# A nanobody against the acid stress protein IbaG

An aspartate in a loop is the only acidic residue at this site on IbaG, an acid stress protein from Chlamydiota. Around it lie prolines and aliphatic side chains, with a lysine and an arginine on a helix farther along the surface.

Target sequence: MSIILEIKKTLKCALPDSEIYILDPRNDQTHLEAIVISPLFINLSLVKQHRIVMQPLNEHFKEGLHALALKTYTPDEWKKRQKDGD

Starting nanobody (VHH): QVQLVESGGGLVQPGGSLRLSCAASGISFIRVTAGWYRQAPGKQRELVARSGITGTTTYADSVKGRFTISRDNDKSTVYLQMNSLKPEDTAVYYCNIHRVDLDTGKPTNSWGQGTQVTVSS

The predicted pose of the binder on its target:
């Protein structure tokens, strides 16, 4: 199983109400980007949102993942961003 | 400490109805996913119904249209209304609460002890 699929599986288990996109823009499987959309993030600070996503990934960072650029959204924020096109 | 108290199981004839309740103590229901799972003898535990953080519901195909999950966040209680029961629904039903600690980010699952549902003529 690729590291991308492993990360998606780990995050889906930790955040069952979430939508998760993992990108590998360098095609190196070690410098990844993630977008995580979850209703859990409603009224939470960005720091708490990022902690919630990163905590279940601690073992992946020990095992070869070097960097994860993370963006988090509530469902409403994600919907609005897609309508605005930015 | 989270404690889950399940009730409402029992023996019922085919076509009958039961309503399961799971009252949680020690936890706020604001940001939890609550659900019901079941396990028949010799089988793996399977998802029956889930109520997400915003109330979005998910059902196993075998129970769609017959079972309804609901929740009362003020009472920290999740319910399963089971209608048109079949012998195949016979199992131990378990309440599950999934939550994330907002300070640490750690996910946890809490389980009830289970309540028996038996559908038999």

All structures and outcomes here come from computation, and none was measured in an experiment. Residues are numbered sequentially along each chain, without an antibody numbering scheme.

The starting nanobody uses all three CDR loops. Its Thr33 and the backbone of Ile53 hydrogen-bond to the target's Asp17, while Arg31, Ile53, Val100 and Leu102 share a hydrophobic patch formed by the target's Pro39, Leu40, Leu44 and Ile52. In CDR3, Asp103 makes a salt bridge with the target's Lys48. Each mutant is built on the best design so far and compared with it.

## p.Lys106Asn

The binder's Lys106, in CDR3, only grazes the target's Gln55. With asparagine in its place, computed binding is essentially unchanged. Asn106 does hydrogen-bond to Gln55, but an exposed bond of this kind probably gains little over bonds to water. Lys106 stays.

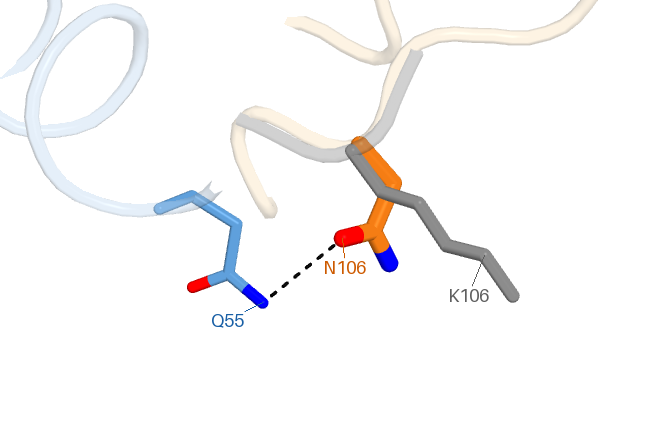
The p.Lys106Asn replacement beside the target's Gln55, with the old side chain gray, the new one orange and target residues blue. Throughout, dashed lines are the polar contacts of just the one model drawn; the discussion ignores those that don't recur across predictions.

## p.Pro107Tyr

Next along CDR3, Pro107 rests against the target's Ala14. Computed binding goes up when it becomes tyrosine, and this mutant is now the best design so far.

Tyr107 covers both Cys13 and Ala14 on the target helix. Elsewhere, the binder's His98 gains a hydrogen bond to the Cys13 backbone, Thr33 meets Pro16, and Leu102 reaches Leu40. The broad ring seems to fill space that proline leaves open and to seat the neighbouring loops more closely.

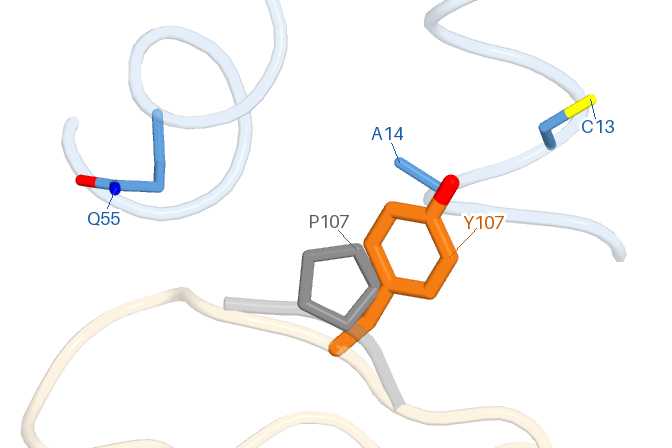
The p.Pro107Tyr replacement with the target's Cys13, Ala14 and Gln55.

## p.Leu102Trp

Leu102 of CDR3 lies on the target's Leu40 and Leu44. Tryptophan here sends computed binding sharply down, and no reliable pose emerges. Although the patch is hydrophobic, the rigid indole may be too large to fit against it. The leucine is kept.

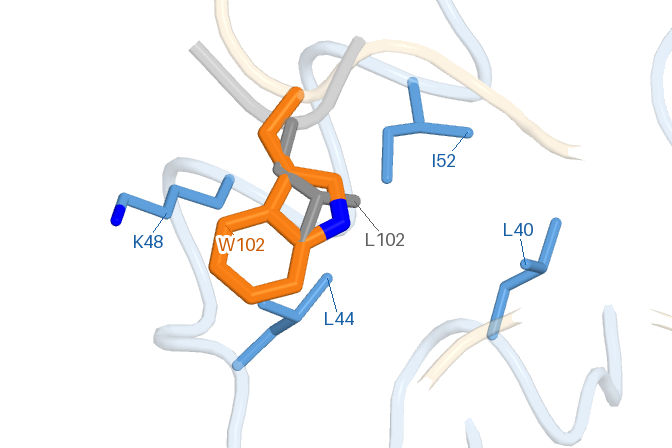
The p.Leu102Trp replacement among the target's Leu40, Leu44, Lys48 and Ile52.

## p.Thr104Glu

Thr104, also in CDR3, sits at the margin of the interface, brushing the target's Arg51 and Gln55. On replacement with glutamate, computed binding goes down steeply, and the mutant is dropped. A salt bridge to Arg51 might seem within reach, yet the complex cannot be modelled with confidence. The slight contacts of threonine do not explain so large a loss.

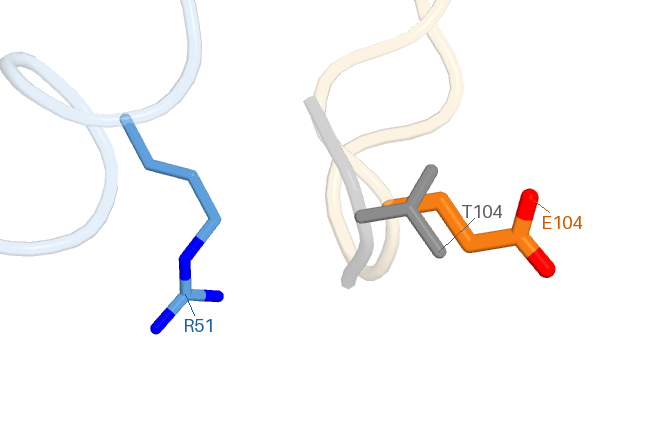
The p.Thr104Glu replacement near the target's Arg51.

## p.Leu102Phe and p.Tyr107His

This mutant alters both Leu102, which touches the target's Leu40 and Leu44, and Tyr107, which covers Cys13 and Ala14. Computed binding goes far down, leaving no trustworthy pose, and neither replacement is retained. Phenylalanine may crowd the patch as tryptophan seems to, or the smaller, more polar histidine may cover the helix poorly. Their effects cannot be separated.

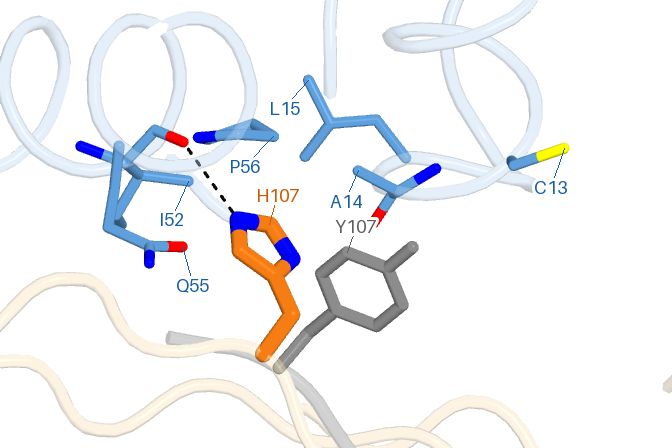
The p.Tyr107His replacement with the target's Cys13, Ala14, Leu15, Ile52, Gln55 and Pro56.

## p.Thr104Ser

Serine removes a methyl group from Thr104, the binder residue that skims the target's Arg51 and Gln55. Computed binding holds level. Ser104 makes the same glancing contacts, so the methyl group appears to contribute little. Threonine remains in the design.

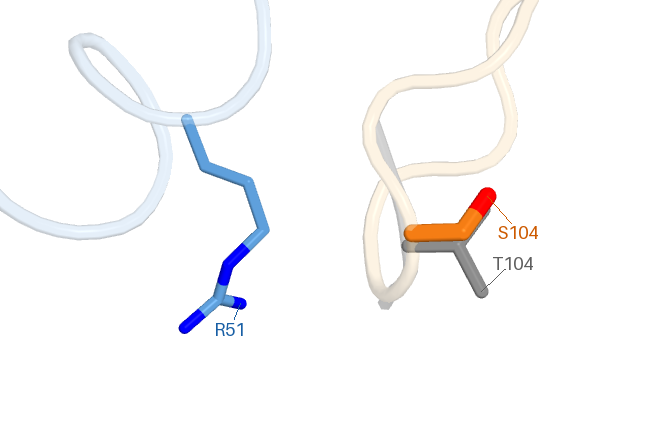
The p.Thr104Ser replacement near the target's Arg51.

## p.Arg31Ala and p.Tyr107Leu

Arg31 in CDR1 lies against the target's Leu40 and hydrogen-bonds to the backbone of Leu40 and Ile42. It becomes alanine, while Tyr107, over Cys13 and Ala14, becomes leucine. Together they take computed binding down a long way, and the pair is discarded.

The binder has no convincing placement. Alanine cannot supply arginine's hydrogen bonds and leucine lacks a flat ring, so either or both could be responsible.

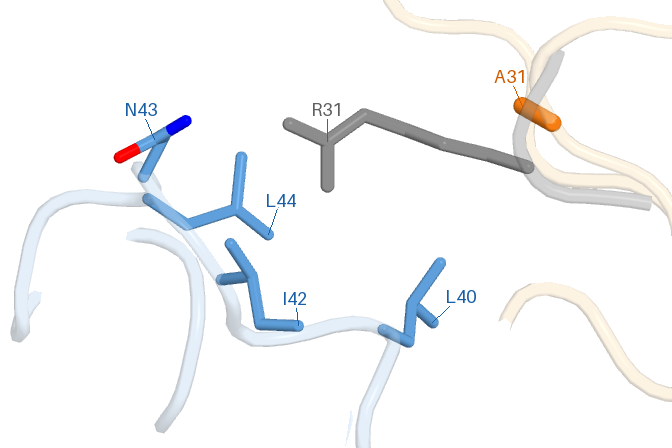
The p.Arg31Ala replacement, laid onto the earlier design's pose, with the target's Leu40, Ile42, Asn43 and Leu44.

## p.Arg31Met

Here Arg31 alone is replaced, exchanging the side chain that bonds to the target's Leu40 and Ile42 backbone for methionine. The result is a large drop in computed binding, with no dependable pose. Methionine keeps a long nonpolar stem but has no hydrogen-bond donor, which suggests that the guanidinium group is what matters. Arg31 is preserved.

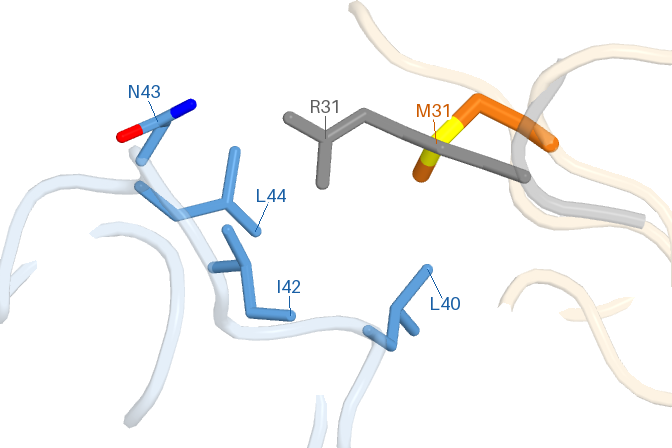
The p.Arg31Met replacement, superposed on the earlier design's pose, beside the target's Leu40, Ile42, Asn43 and Leu44.

## p.Thr104Gln

Glutamine offers a long, neutral side chain in place of Thr104 and its faint contact with the target's Arg51 and Gln55. Computed binding goes down heavily, the pose is uncertain, and threonine stays.

Since glutamine and glutamate fare alike while serine is tolerated, negative charge cannot be the whole explanation. This part of CDR3 may need a small hydroxyl-bearing residue to hold its shape, though the contacts do not show that.

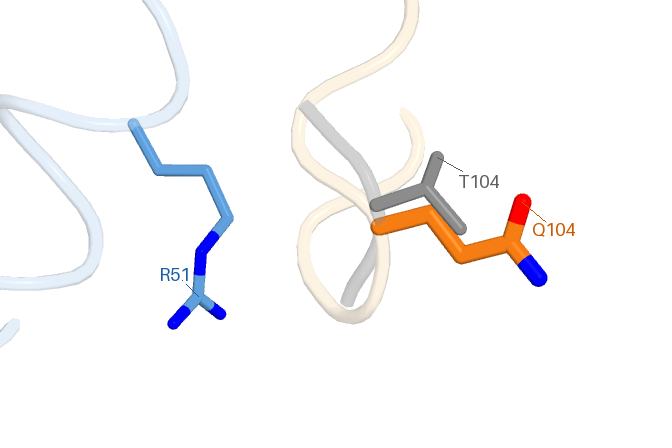
The p.Thr104Gln replacement near the target's Arg51.

## p.Thr33Lys

Thr33 of CDR1 sits against the target's Pro16 and Asp17 and hydrogen-bonds to the aspartate. With lysine, computed binding falls far below that of the best design so far, which stands. No credible pose forms despite the complementary charge. A hydroxyl may meet Asp17 in a geometry that a flexible, strongly hydrated ammonium group cannot reproduce.

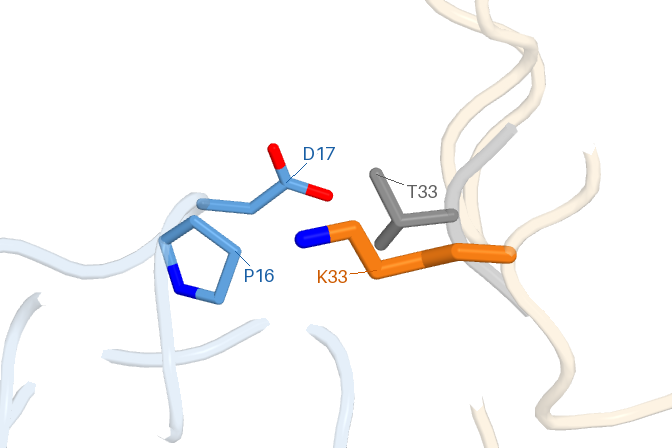
The p.Thr33Lys replacement with the target's Pro16 and Asp17.

## p.Tyr107Phe

Phenylalanine removes only the hydroxyl from Tyr107, whose ring lies over the target's Cys13 and Ala14. There is no appreciable change in computed binding, and tyrosine is retained.

Phe107 keeps Ala14 and trades Cys13 for Leu15, Leu40 and Ile52, while the binder's His98 gains packing on Ala14. Meanwhile Thr33 loses its packing on Pro16 and Asp17, and Ile53 loses its backbone bond to Asp17. The gains and losses appear to cancel, and the ring seems more important than its hydroxyl.

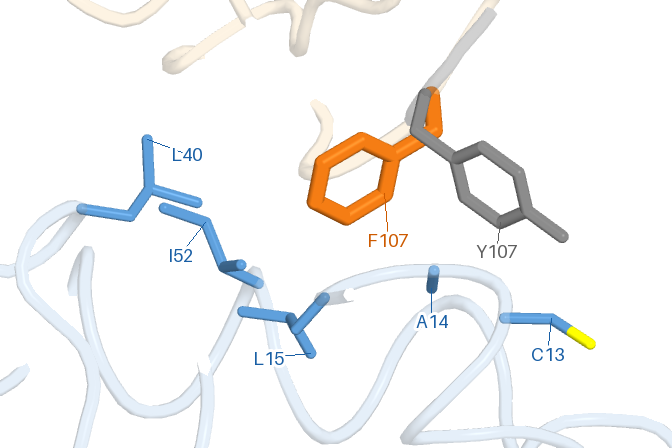
The p.Tyr107Phe replacement among the target's Cys13, Ala14, Leu15, Leu40 and Ile52.

## p.Thr54Asn

In the best design so far, Thr54 of CDR2 makes only light contact with the target's Pro39 and Ile42. Asparagine moves computed binding up and is carried forward alongside Tyr107. Asn54 packs against Pro39, probably because its planar amide reaches a little farther and can lie against the proline ring.

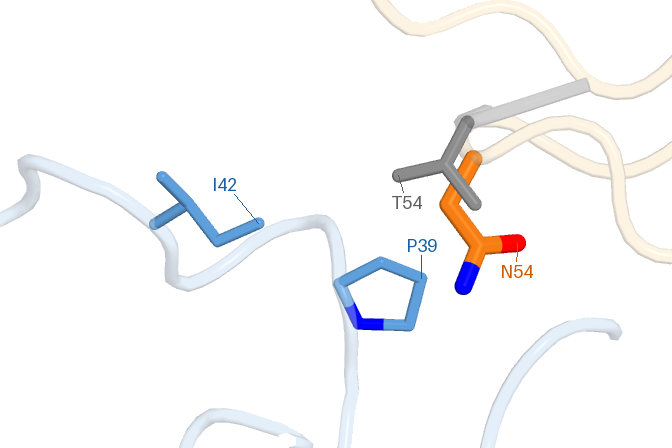
The p.Thr54Asn replacement with the target's Pro39 and Ile42.

## p.Gly52Val and p.Tyr107Arg

Gly52 in CDR2, just within reach of the target's Asp17, becomes valine, and Tyr107, on Cys13 and Ala14, becomes arginine. Computed binding goes down severely, and both replacements are set aside.

The pose is unreliable, so the cause is open. Valine could crowd the approach to Asp17, while arginine would bring a charge onto a largely nonpolar surface.

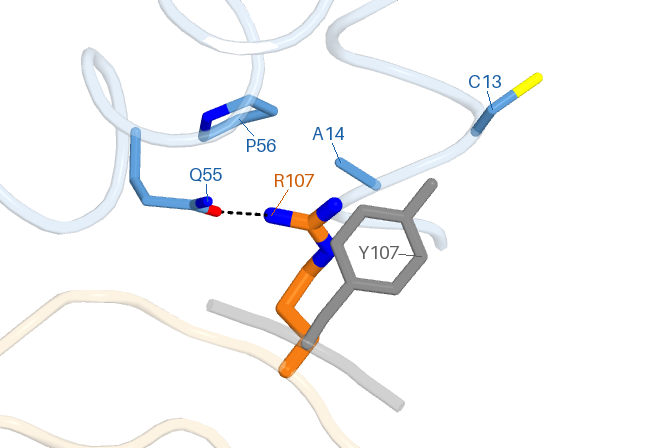
The p.Tyr107Arg replacement with the target's Cys13, Ala14, Gln55 and Pro56.

## p.Thr33His and p.His98Val

Both binder residues touch the target's Pro16. Thr33 also packs against and hydrogen-bonds to Asp17, and His98 in CDR3 bonds to the backbone of Cys13 and Ala14. The double replacement brings a steep fall in computed binding and is not kept.

No well-defined complex results. Valine cannot make the side-chain hydrogen bonds of His98, and His33 may meet Asp17 poorly, but this mutant isolates neither effect.

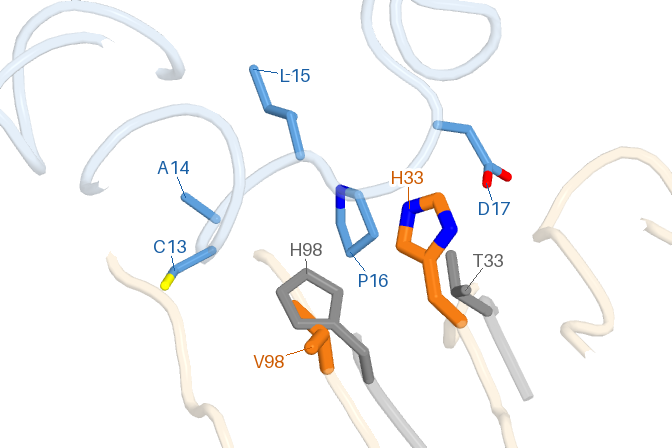
The p.Thr33His and p.His98Val replacements with the target's Cys13, Ala14, Leu15, Pro16 and Asp17.

## p.Thr104Asp and p.Tyr107Met

Aspartate replaces Thr104, on the fringe of the target's Arg51 and Gln55, and methionine replaces Tyr107, on Cys13 and Ala14. Down goes computed binding, by a wide margin, so the best design so far is unchanged.

Asp104 remains as peripheral as threonine, and Met107 scarcely reaches Ala14. The binder's His98 loses its bond to the Cys13 backbone, and Thr33 no longer packs on Asp17. This pattern fits a loss of support from the aromatic ring, although the aspartate may share responsibility.

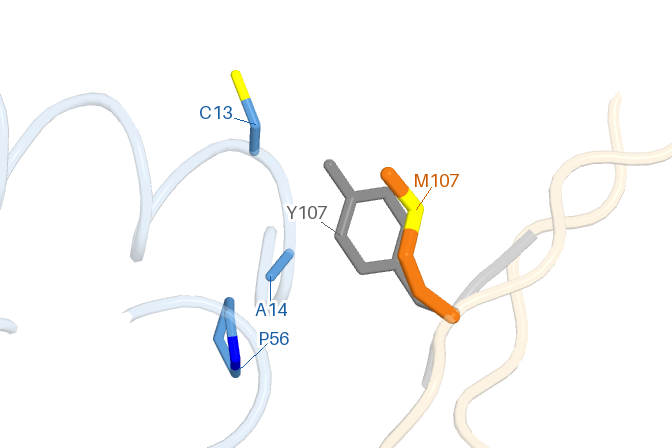
The p.Tyr107Met replacement with the target's Cys13, Ala14 and Pro56.

## p.Thr33Tyr and p.Leu102Val

Tyrosine replaces Thr33, the partner of the target's Pro16 and Asp17, and valine replaces Leu102, which lies on Leu40 and Leu44. Computed binding goes up, and both replacements are carried forward.

Tyr33 preserves the packing and the hydrogen bond to Asp17, so bulk alone is unlikely to explain the losses with lysine or histidine. Val102 leaves Leu40 but contacts Leu44, Lys48 and Ile52, and its backbone bonds to Arg51. The binder's Tyr107 now reaches Pro56 and hydrogen-bonds to the Ile52 backbone. In exchange, packing is lost between the binder's Ile53, Asn54 and Lys106 and the target's Asp17, Pro39 and Gln55, respectively.

A smaller residue at position 102 may let CDR3 settle closer to the helix, but the gain belongs to the pair.

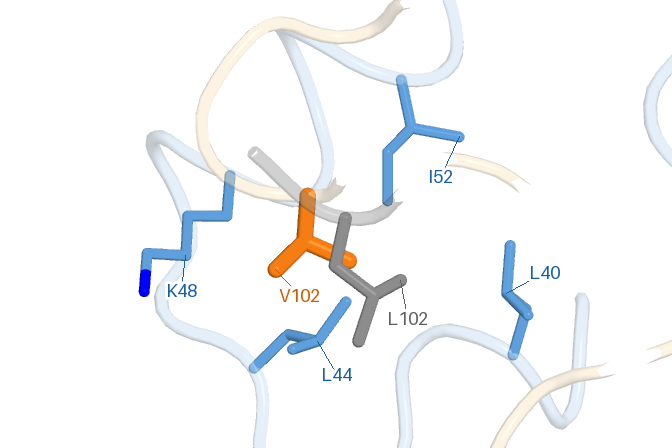
The p.Leu102Val replacement among the target's Leu40, Leu44, Lys48 and Ile52.

## The resulting design

The best design overall carries p.Thr33Tyr, p.Thr54Asn, p.Leu102Val and p.Pro107Tyr. Its computed binding is far above that of the starting nanobody, and its interface is predicted with moderate confidence.

Final sequence: QVQLVESGGGLVQPGGSLRLSCAASGISFIRVYAGWYRQAPGKQRELVARSGINGTTTYADSVKGRFTISRDNDKSTVYLQMNSLKPEDTAVYYCNIHRVDVDTGKYTNSWGQGTQVTVSS

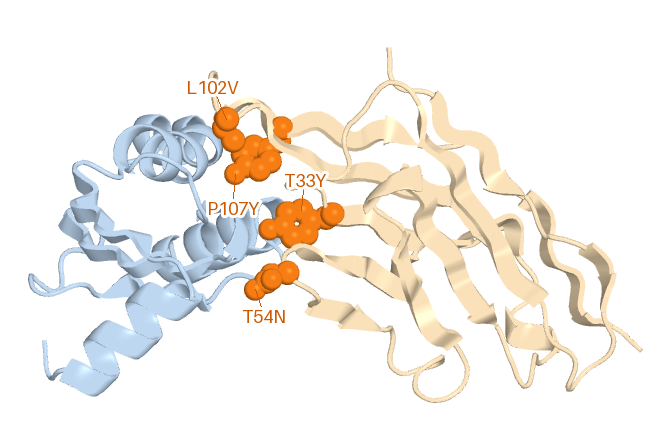
The whole final complex, with the target pale blue, the binder pale orange and the side chains that differ from the start as orange spheres.

## What IbaG asks of a binder

The predictions favor a hydrophobic centre ringed by well-placed hydrogen bonds. The binder's Ile53, Val100 and Val102 cover the target's Pro39, Leu40, Leu44 and Ile52. At binder position 102 they favor a compact aliphatic residue, and at 107 an aromatic ring, with tyrosine and phenylalanine comparable where tested. Asparagine at 54 is favored when introduced, though its packing on Pro39 does not persist.

At the rim, the models favor Arg31 against the backbone around the target's Ile42, and a hydroxyl-bearing threonine or tyrosine at binder position 33 for Asp17. The binder's His98 bonds to the Ala14 backbone and Asp103 pairs with Lys48, although neither is tested alone. Position 104 suits threonine or serine, and position 106 accepts lysine or asparagine.

The predictions disfavor tryptophan at 102, long side chains at 104 and loss of the guanidinium group at 31. They also disfavor giving up tyrosine at 107 for anything tried but phenylalanine, though those replacements always accompany another. Charge matching alone is a poor guide here, since both Lys33 near the target's Asp17 and Glu104 near its Arg51 send computed binding sharply down.